# Designing a nanobody against an ArsR-family regulator, one substitution at a time

The target is a DNA-binding transcriptional regulator of the ArsR family, from bacteria. The binder covers a surface built mostly from small and greasy side chains: the target's Ala35, Gly36 and Ala39 on one side, and Pro45, Gly46, Ala47 and Phe51 on the other. Beyond them lies a strand and loop region that includes Arg69, Thr70 and Ile71. Positive charge is sparse here, with Arg69 and Lys54 the main sources.

The binder is a nanobody, and its residues are numbered sequentially along the chain. Its long CDR3 loop supplied most of the starting contacts, helped by CDR2 and by Glu32 in CDR1. Structures and outcomes alike are computed, and none has been measured.

Target sequence: MENKSASKALSALGQETRLRVFRLLVQAGRGGKLAGDIAQELALPGATLSFHLKELGTAGLINAEQRGRTICYRADFQAMNALLAYLTENCCAGDDGCAGDMRC

Starting binder sequence: QVQLVESGGGLVQAGGSLRLSCAASGRTSSIESYGWFRQAQGKEREFVATILWSDGSTYYTNSVKGRFTISRDDATNTVYLQMNSLKPEDTAIYYCAAEEPSDEYYEDPEDYYKYWGQGTQVTVSS

This is the structural model for those sequences.
């Protein structure tokens, strides 16, 4: 995962409603959730939810599947895991840089 | 069954302000949200701002955040778009739109808006 892609994903998640939506989809697992169920759980009108889902989709964090008169949304677990791996990669490689008796 | 009439458009210098109004009439009690959209010549119509009628919460496209404010007056069924720090790129026809409950779900947010006004022209000169 490149820095630009990670920045894009974090920007999409940096809004309270979009974070709640993403967490619901992660918790739903690979089966996902229907748009109507998400809208009901978050008490959002369809258009408002759709704006947030589109932002998450454009950021590569979720996928949509049309199912007749409704849509099933799923978290992209590969994208989620790639983001988490990017954020933690080379964790603490610079230990001892400012170590010793420094205080912040 | 819902009619939307925009007003307040016009010519303004860059850096100036305009306030658009959208008067809603008809069976407005079922409307869940109102939105502003705009269409510049030669471009697709794009989302600007939305307001939920139940609790007044708002959402904006990134290019207008901090400059535009959507608001409502429940007593007159009127929605406003206050546009500050206007730029030539804001030049467009601005449309008011209204969403009523639907048993269908769409990927494109614009498809939730069933009622549309005729539009009002905003022109921002440099």
């Amino acid at each position: 995962m490149e820095n630009k892609s990670a920045s894009k994903a974090l920007s999409a998640l940096g809004q309270e409603t979009r974070l709640r939506v993403f967490r619901l989809l992660v918790q739903a697992g690979r089966g996902g959730k229907l748009a109507g169920d998400i809208a009901q759980e978050l008490a959002l009108p369809g258009a408002t939810l759709s704006f947030h889902l589109k932002e998450l989709g454009t950021a590569g964090l979720i996928n949509a599947e049309q199912r007749g008169r409704t849509i099933c949304y799923r978290a992209d677990f590969q994208a989620m895991n790639a983001l988490l791996a990017y954020l933690t990669e080379n964790c603490c490689a610079g230990d001892d840089g400012c170590a010793g008796d420094m205080r912040c | 069954q819902v009619q939307l009439v925009e007003s307040g458009g016009g010519l303004v210098q860059a850096g100036g302000s305009l306030r658009l109004s959208c008067a809603a009439s008809g069976r407005t009690s079922s409307i869940e949200s109102y939105g502003w959209f705009r269409q510049a010549q030669g471009k697709e119509r794009e989302f600007v701002a939305t307001i939920l009628w139940s609790d007044g919460s708002t959402y904006y496209t990134n290019s207008v955040k901090g400059r535009f404010t959507i608001s409502r007056d429940d007593a007159t069924n009127t929605v406003y778009l206050q546009m500050n720090s206007l730029k030539p790129e804001d030049t467009a026809i601005y449309y008011c739109a209204a969403e009523e409950p639907s048993d269908e779900y769409y990927e494109d947010p614009e498809d939730y808006y069933k009622y549309w006004g005729q539009g009002t022209q905003v022109t921002v000169s440099s």

Each mutant below is compared with the template, meaning the best design up to that point.

## Tyr113→Phe

Binding-wise, the Tyr113→Phe mutant was predicted to be essentially unchanged. Tyr113, near the end of CDR3, had lain against the target's Ala47 and Phe51. Phe113 kept the Ala47 contact but lost the one to Phe51, while the binder's Asp103 gained a salt bridge with the target's Arg69. The ring probably matters more than its hydroxyl at this greasy spot. The template stayed as it was.

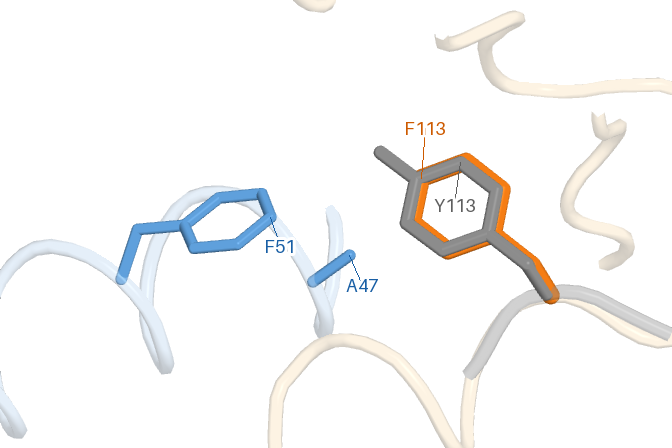
Tyr113→Phe, with the old side chain in gray, the new one in orange, and the target's Ala47 and Phe51 in blue. In every panel, a dashed line is a polar contact in that particular model; only those that persist from model to model count as bonds in the text.

## Leu52→Asn/Tyr105→Leu/Asp108→Ser/Pro109→Val

The Leu52→Asn/Tyr105→Leu/Asp108→Ser/Pro109→Val mutant was predicted to be a far weaker binder than the template. In the template, Leu52 (CDR2) touched the target's Pro45 and Thr48, and Tyr105 (CDR3) covered Ala35, Gly36 and Thr70. Pro109 sat against Ser50 and Phe51, with Asp108 making only slight contact nearby. The mutant could not be placed reliably on the target, so its contacts can't be read. Nor can the loss be assigned to any one of the four changes. None was kept.

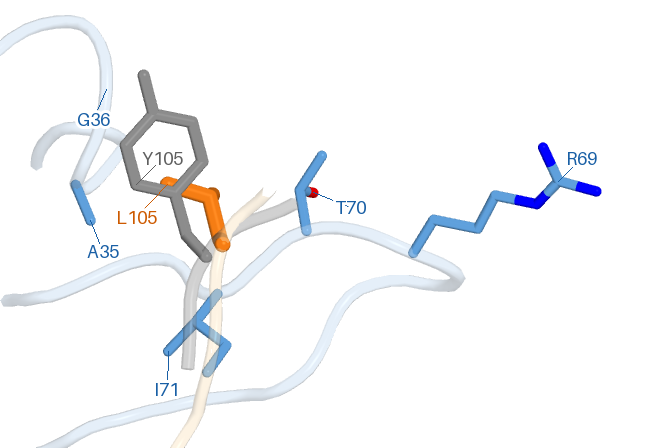
Tyr105→Leu from the four-part mutant, near the target's Ala35, Gly36, Arg69, Thr70 and Ile71.

## Glu104→Asp

Introducing Glu104→Asp into the binder was predicted to leave binding about the same. Glu104, in CDR3, packed against the target's Arg69 and formed a salt bridge with it. Asp104 did both as well. Asp carries the same negative charge on a slightly shorter side chain, which likely explains the small effect. The template kept Glu104.

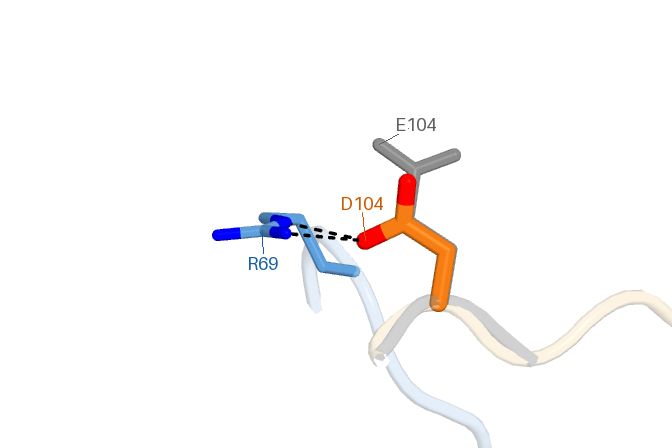
Glu104→Asp beside the target's Arg69.

## Tyr113→Asp

With Tyr113→Asp, the binder was expected to bind much less tightly. The template's Tyr113 rested on the target's Ala47 and Phe51, and no trustworthy placement emerged for the mutant. A likely reason is that a small, charged side chain is a poor partner for these two nonpolar residues. Tyr113 was retained.

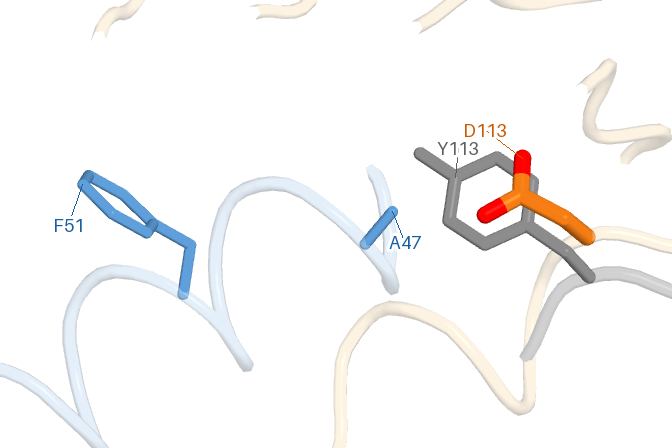
Tyr113→Asp at the target's Ala47 and Phe51.

## Tyr105→Asn

The Tyr105→Asn substitution was predicted to be neutral with respect to affinity for the target. Tyr105 had packed on the target's Ala35, Gly36 and Thr70, and its backbone was hydrogen-bonded to the backbone of Arg69. Asn105 kept that backbone pairing, still touched Ala35 and Thr70, reached Ile71 and added a hydrogen bond to Thr70. The new polar contact may have offset the loss of the aromatic ring. The template kept Tyr105.

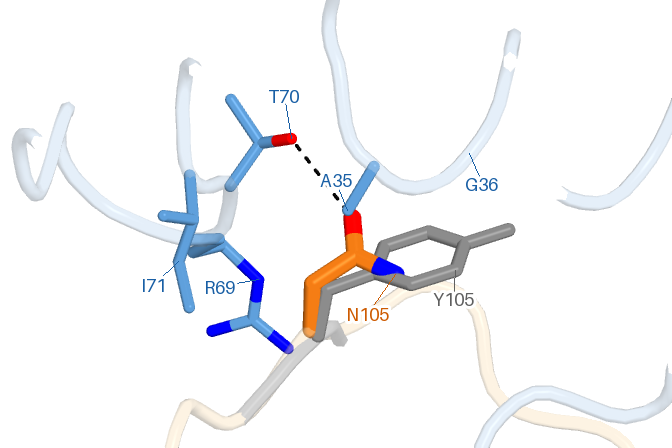
Tyr105→Asn among the target's Ala35, Gly36, Arg69, Thr70 and Ile71.

## Thr50→Val

Within the binder, the Thr50→Val change was not predicted to alter affinity for the target. Thr50, in CDR2, had packed on the target's Phe51. Val50 lost that contact and only grazed Thr48, but the binder's framework residue Phe37 now reached Phe51. That replacement contact may account for the even result. Thr50 stayed in the template.

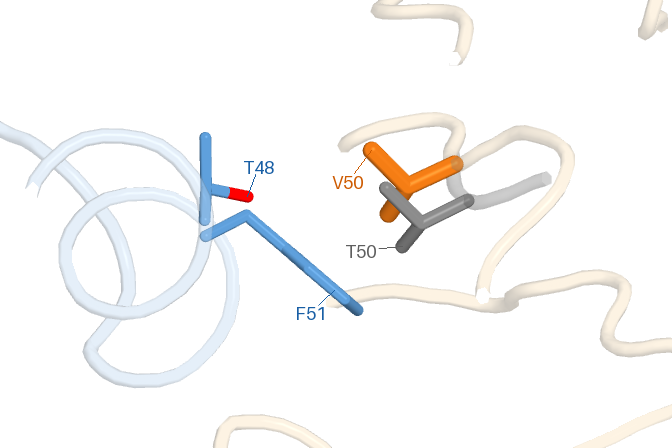
Thr50→Val near the target's Thr48 and Phe51.

## Tyr113→Arg

Binding-wise, the Tyr113→Arg mutant was predicted to be severely impaired. The position is the one that faced the target's Ala47 and Phe51 through a tyrosine ring, and again the mutant had no dependable placement. Arg is long, but it brings a charge to a nonpolar patch, as Asp did with the opposite sign. The template was not changed.

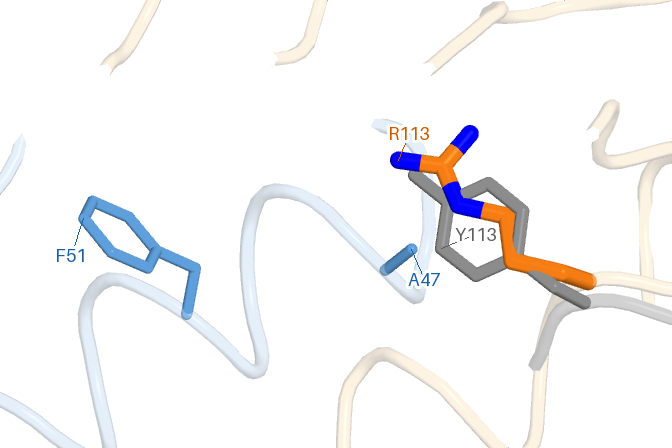
Tyr113→Arg at the target's Ala47 and Phe51.

## Glu99→His

The Glu99→His mutant was predicted to be a weaker binder than the template. Glu99, in CDR3, had hydrogen-bonded through its side chain to the backbone of the target's Gly46 and Ala47 while packing on Ala47. His99 kept only the packing. The backbone hydrogen bonds from the binder's Tyr106 and Glu107 to Ser50 also disappeared, as did Leu52's contact with Thr48, though Glu107 gained one with Ala64. Fewer hydrogen bonds plausibly explain the drop. Glu99 was kept.

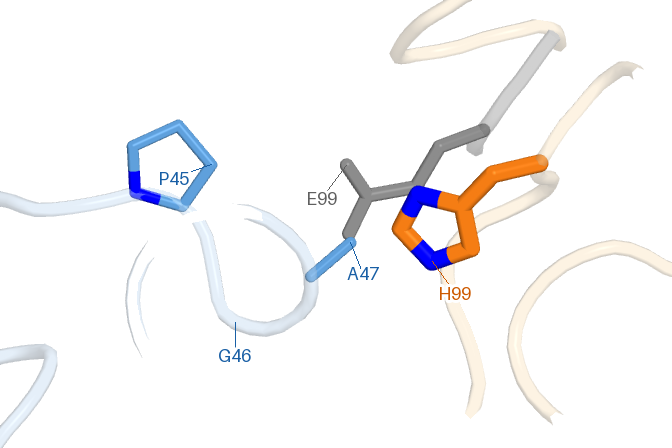
Glu99→His beside the target's Pro45, Gly46 and Ala47.

## Ser57→Arg/Tyr112→Phe

Introducing Ser57→Arg/Tyr112→Phe into the binder was predicted to improve binding. Ser57, in CDR2, had made no steady contact with the target, whereas Arg57 hydrogen-bonded to the backbone of Ala43. Phe112, in CDR3, packed on Gly46, Ala47 and Ser50 just as Tyr112 had. The new hydrogen bond is a plausible contributor, but the two changes were never separated. Asp103 also gained a salt bridge with the target's Arg69. Both substitutions entered the template.

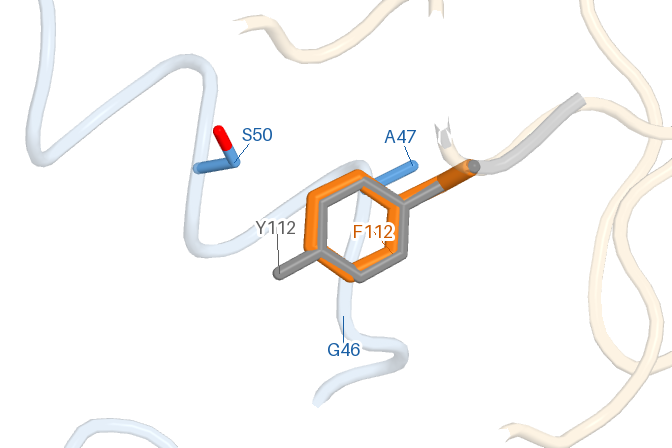
Tyr112→Phe against the target's Gly46, Ala47 and Ser50.

## Tyr105→Leu

With Tyr105→Leu, the binder was expected to bind much less tightly. In the updated template, Tyr105 covered the target's Ala35, Gly36 and Ala39 and paired with the backbone of Arg69. Leu105 touched only Ala35 and lost the pairing. Arg57's hydrogen bond to Ala43 and Asp103's salt bridge with Arg69 went too, despite a new salt bridge from Asp108 to Lys54. Leu is greasy but smaller than Tyr and has no ring, so it probably covered too little here. Tyr105 remained.

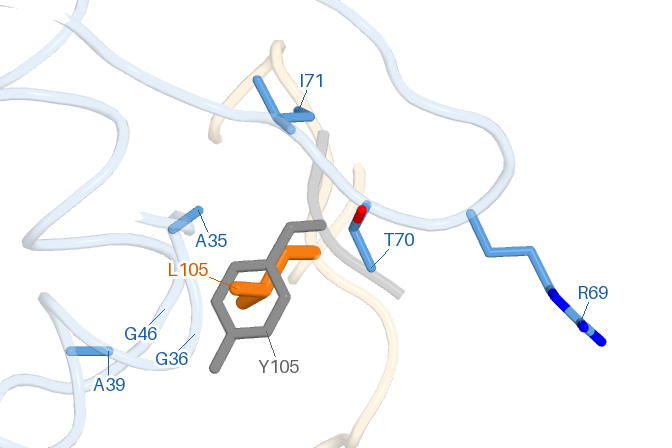
Tyr105→Leu near the target's Ala35, Gly36, Ala39, Gly46, Arg69, Thr70 and Ile71.

## Glu32→Tyr

The Glu32→Tyr substitution was predicted to reduce affinity for the target. Glu32, in CDR1, lay against the target's Pro45, and Tyr32 did the same. The only recorded loss was the neighbouring Ser33's contact with Pro45, which seems too little to explain the result. The template kept Glu32.

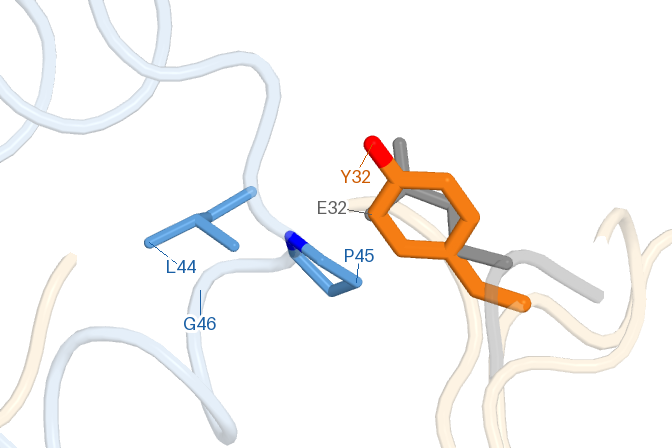
Glu32→Tyr near the target's Leu44, Pro45 and Gly46.

## Leu52→Ile

Within the binder, the Leu52→Ile change was predicted to increase affinity for the target. Leu52 had packed on the target's Pro45 and Thr48, while Ile52 kept only Pro45. The two side chains are equally greasy and differ mainly in shape, and the contacts do not account for the gain. Ile52 joined the template.

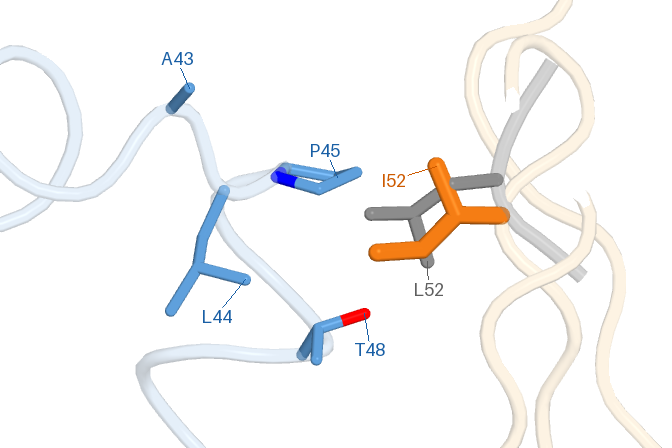
Leu52→Ile near the target's Ala43, Leu44, Pro45 and Thr48.

## Tyr105→Asn/Phe112→Leu

Binding-wise, the Tyr105→Asn/Phe112→Leu mutant was predicted to be badly impaired. Tyr105 had covered the target's Ala35, Gly36 and Ala39, and Phe112 had packed on Gly46, Ala47 and Ser50. The mutant's position on the target was too uncertain to show what replaced them. Asn105 alone had been neutral in the starting design, so the loss of the second ring may matter, but the template had since changed and Leu112 was not tried alone. Neither change was kept.

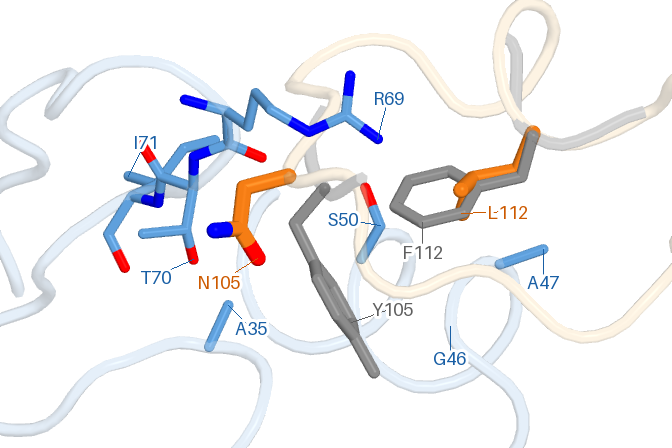
Tyr105→Asn/Phe112→Leu laid onto the template's pose, with the target's Ala35, Gly46, Ala47, Ser50, Arg69, Thr70 and Ile71.

## Thr50→Arg/Tyr59→Leu/Glu104→Thr/Pro109→Arg

The Thr50→Arg/Tyr59→Leu/Glu104→Thr/Pro109→Arg mutant was predicted to be a far weaker binder than the template. Tyr59, in CDR2, had hydrogen-bonded to the target's Thr17 and packed on Thr48 and His52. Pro109 had covered Ser50, Phe51 and Lys54, Glu104 had packed on Arg69, and Thr50 had made only light contact with Thr48. No reliable placement was found for the mutant. The set removed a polar aromatic and added two positive charges, but no single change can be blamed. All four were dropped.

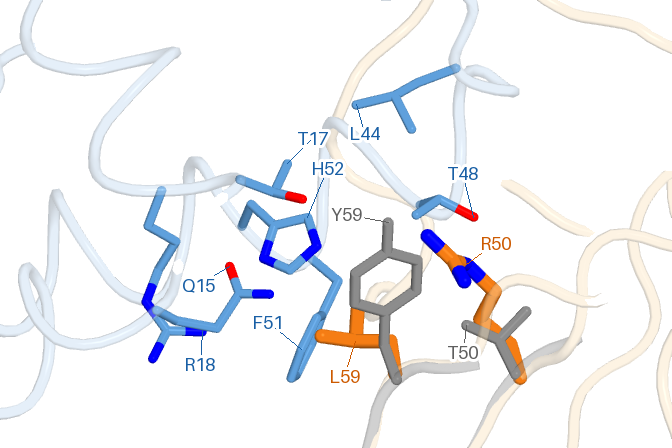
Tyr59→Leu and Thr50→Arg laid onto the template's pose, with the target's Gln15, Thr17, Arg18, Leu44, Thr48, Phe51 and His52.

## Glu104→Tyr

Introducing Glu104→Tyr into the binder was predicted to leave binding about the same. By this stage Glu104 packed on the target's Arg69 without a recorded salt bridge. Tyr104 packed there too, and its side chain hydrogen-bonded to the backbone of Gly68. An aromatic ring can sit well against an arginine, which may be why losing the negative charge cost little. The template still carried Glu104.

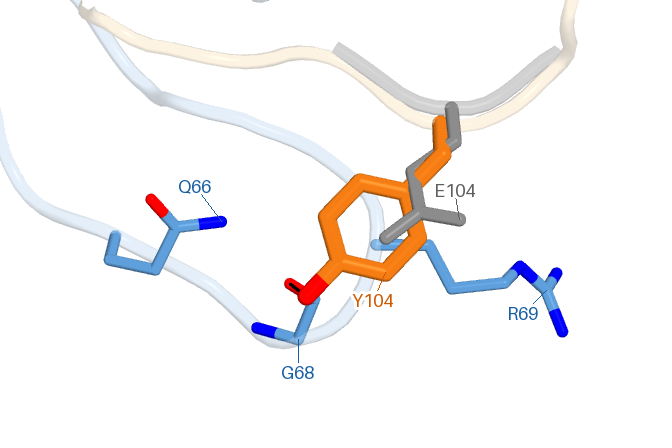
Glu104→Tyr near the target's Gln66, Gly68 and Arg69.

## Glu104→Asp/Tyr105→Ser/Tyr106→Gly/Glu107→Pro

With Glu104→Asp/Tyr105→Ser/Tyr106→Gly/Glu107→Pro, the binder was expected to bind much less tightly. Asp104 lost its steady contact with the target. Ser105 gave up the packing on Ala35, Gly36 and Ala39, keeping only a hydrogen bond to the backbone of Arg69. Gly106 and Pro107 preserved the backbone hydrogen bonds to Ser50, though residue 107 no longer touched Ala64. The lost packing probably contributed, but the four effects cannot be separated. The template was left alone.

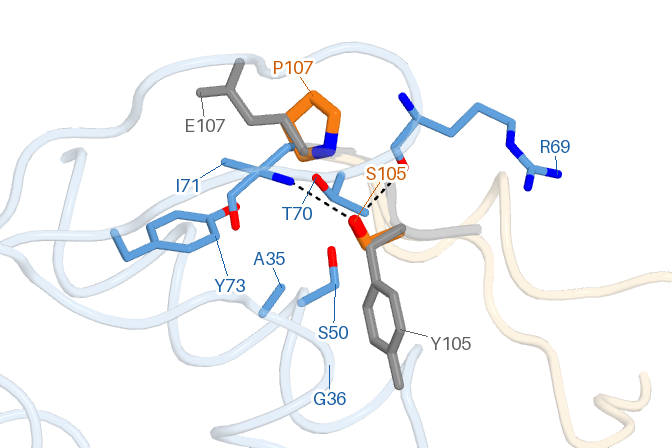
Tyr105→Ser and Glu107→Pro near the target's Ala35, Gly36, Ser50, Arg69, Thr70, Ile71 and Tyr73.

## Glu104→Tyr/Tyr105→Trp/Glu107→Met/Phe112→Tyr

The Glu104→Tyr/Tyr105→Trp/Glu107→Met/Phe112→Tyr substitution set was predicted to enhance affinity for the target. Trp105 kept Tyr105's contacts with Ala35, Gly36 and Ala39, added Thr70 and Ile71, and gained a backbone hydrogen bond to Gln66. Met107 kept Glu107's contacts with Ala64 and Ile71 and extended to Glu65 and Gln66. Tyr104 packed on Gly68 and Arg69, while Tyr112 packed just as Phe112 had. The larger greasy side chains at 105 and 107 probably helped by covering more surface, but the contribution of each change is unknown. All four were carried forward.

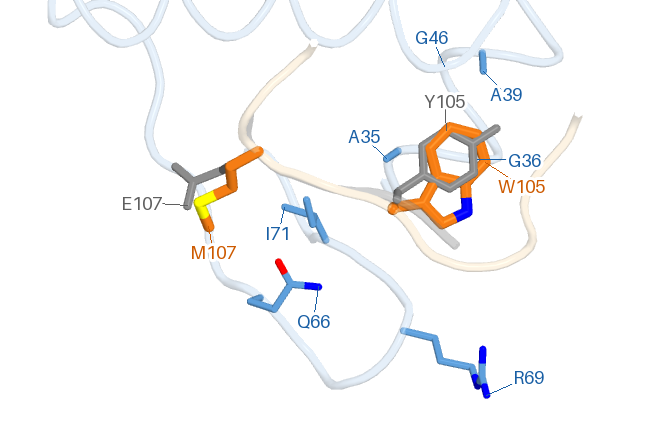
Tyr105→Trp and Glu107→Met near the target's Ala35, Gly36, Ala39, Gly46, Gln66, Arg69 and Ile71.

## The final design

That last mutant was the best design overall, predicted to bind far better than the starting nanobody. It differs from the start by Leu52→Ile, Ser57→Arg, Glu104→Tyr, Tyr105→Trp and Glu107→Met. Position 112 ended as the tyrosine it began with.

Final binder sequence: QVQLVESGGGLVQAGGSLRLSCAASGRTSSIESYGWFRQAQGKEREFVATIIWSDGRTYYTNSVKGRFTISRDDATNTVYLQMNSLKPEDTAIYYCAAEEPSDYWYMDPEDYYKYWGQGTQVTVSS

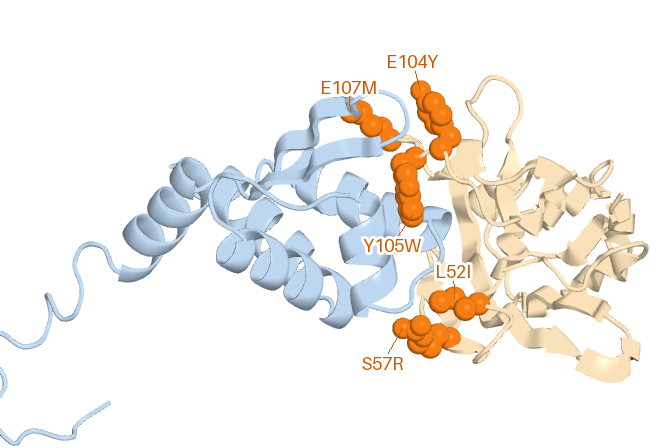
The whole final complex, with the target in pale blue, the binder in pale orange, and the side chains that differ from the start as orange spheres.

## What this target wants from a binder

The predictions favor a broad aromatic residue at binder position 105, over the target's Ala35, Gly36 and Ala39. Trp appeared in the best design, though only alongside other changes. Leu alone was far worse, while Asn was tolerated in the starting design.

Position 113, facing the target's Ala47, favors an uncharged aromatic: Phe matched Tyr, and both Asp and Arg were predicted to be very damaging. Position 112 held an aromatic in every successful design, with no clear choice between Tyr and Phe.

Glu99 is worth keeping for its side-chain hydrogen bonds to the backbone of Gly46 and Ala47. Position 104, beside Arg69, is more forgiving, since Glu, Asp and Tyr scored alike when changed singly. At position 52, against Pro45, Ile was favored over Leu for reasons the contacts leave open. Arg57 and Met107 are promising, but neither was tested alone.

The main things to avoid are charges against the Ala47 and Phe51 patch and small replacements at position 105 that leave the alanines uncovered. Backbone hydrogen bonds to Ser50 look useful but not sufficient, because one much weaker mutant kept them. Changing several contact residues at once also carried risk: most such mutants were predicted to be far worse, and their failures could not be traced to a single residue.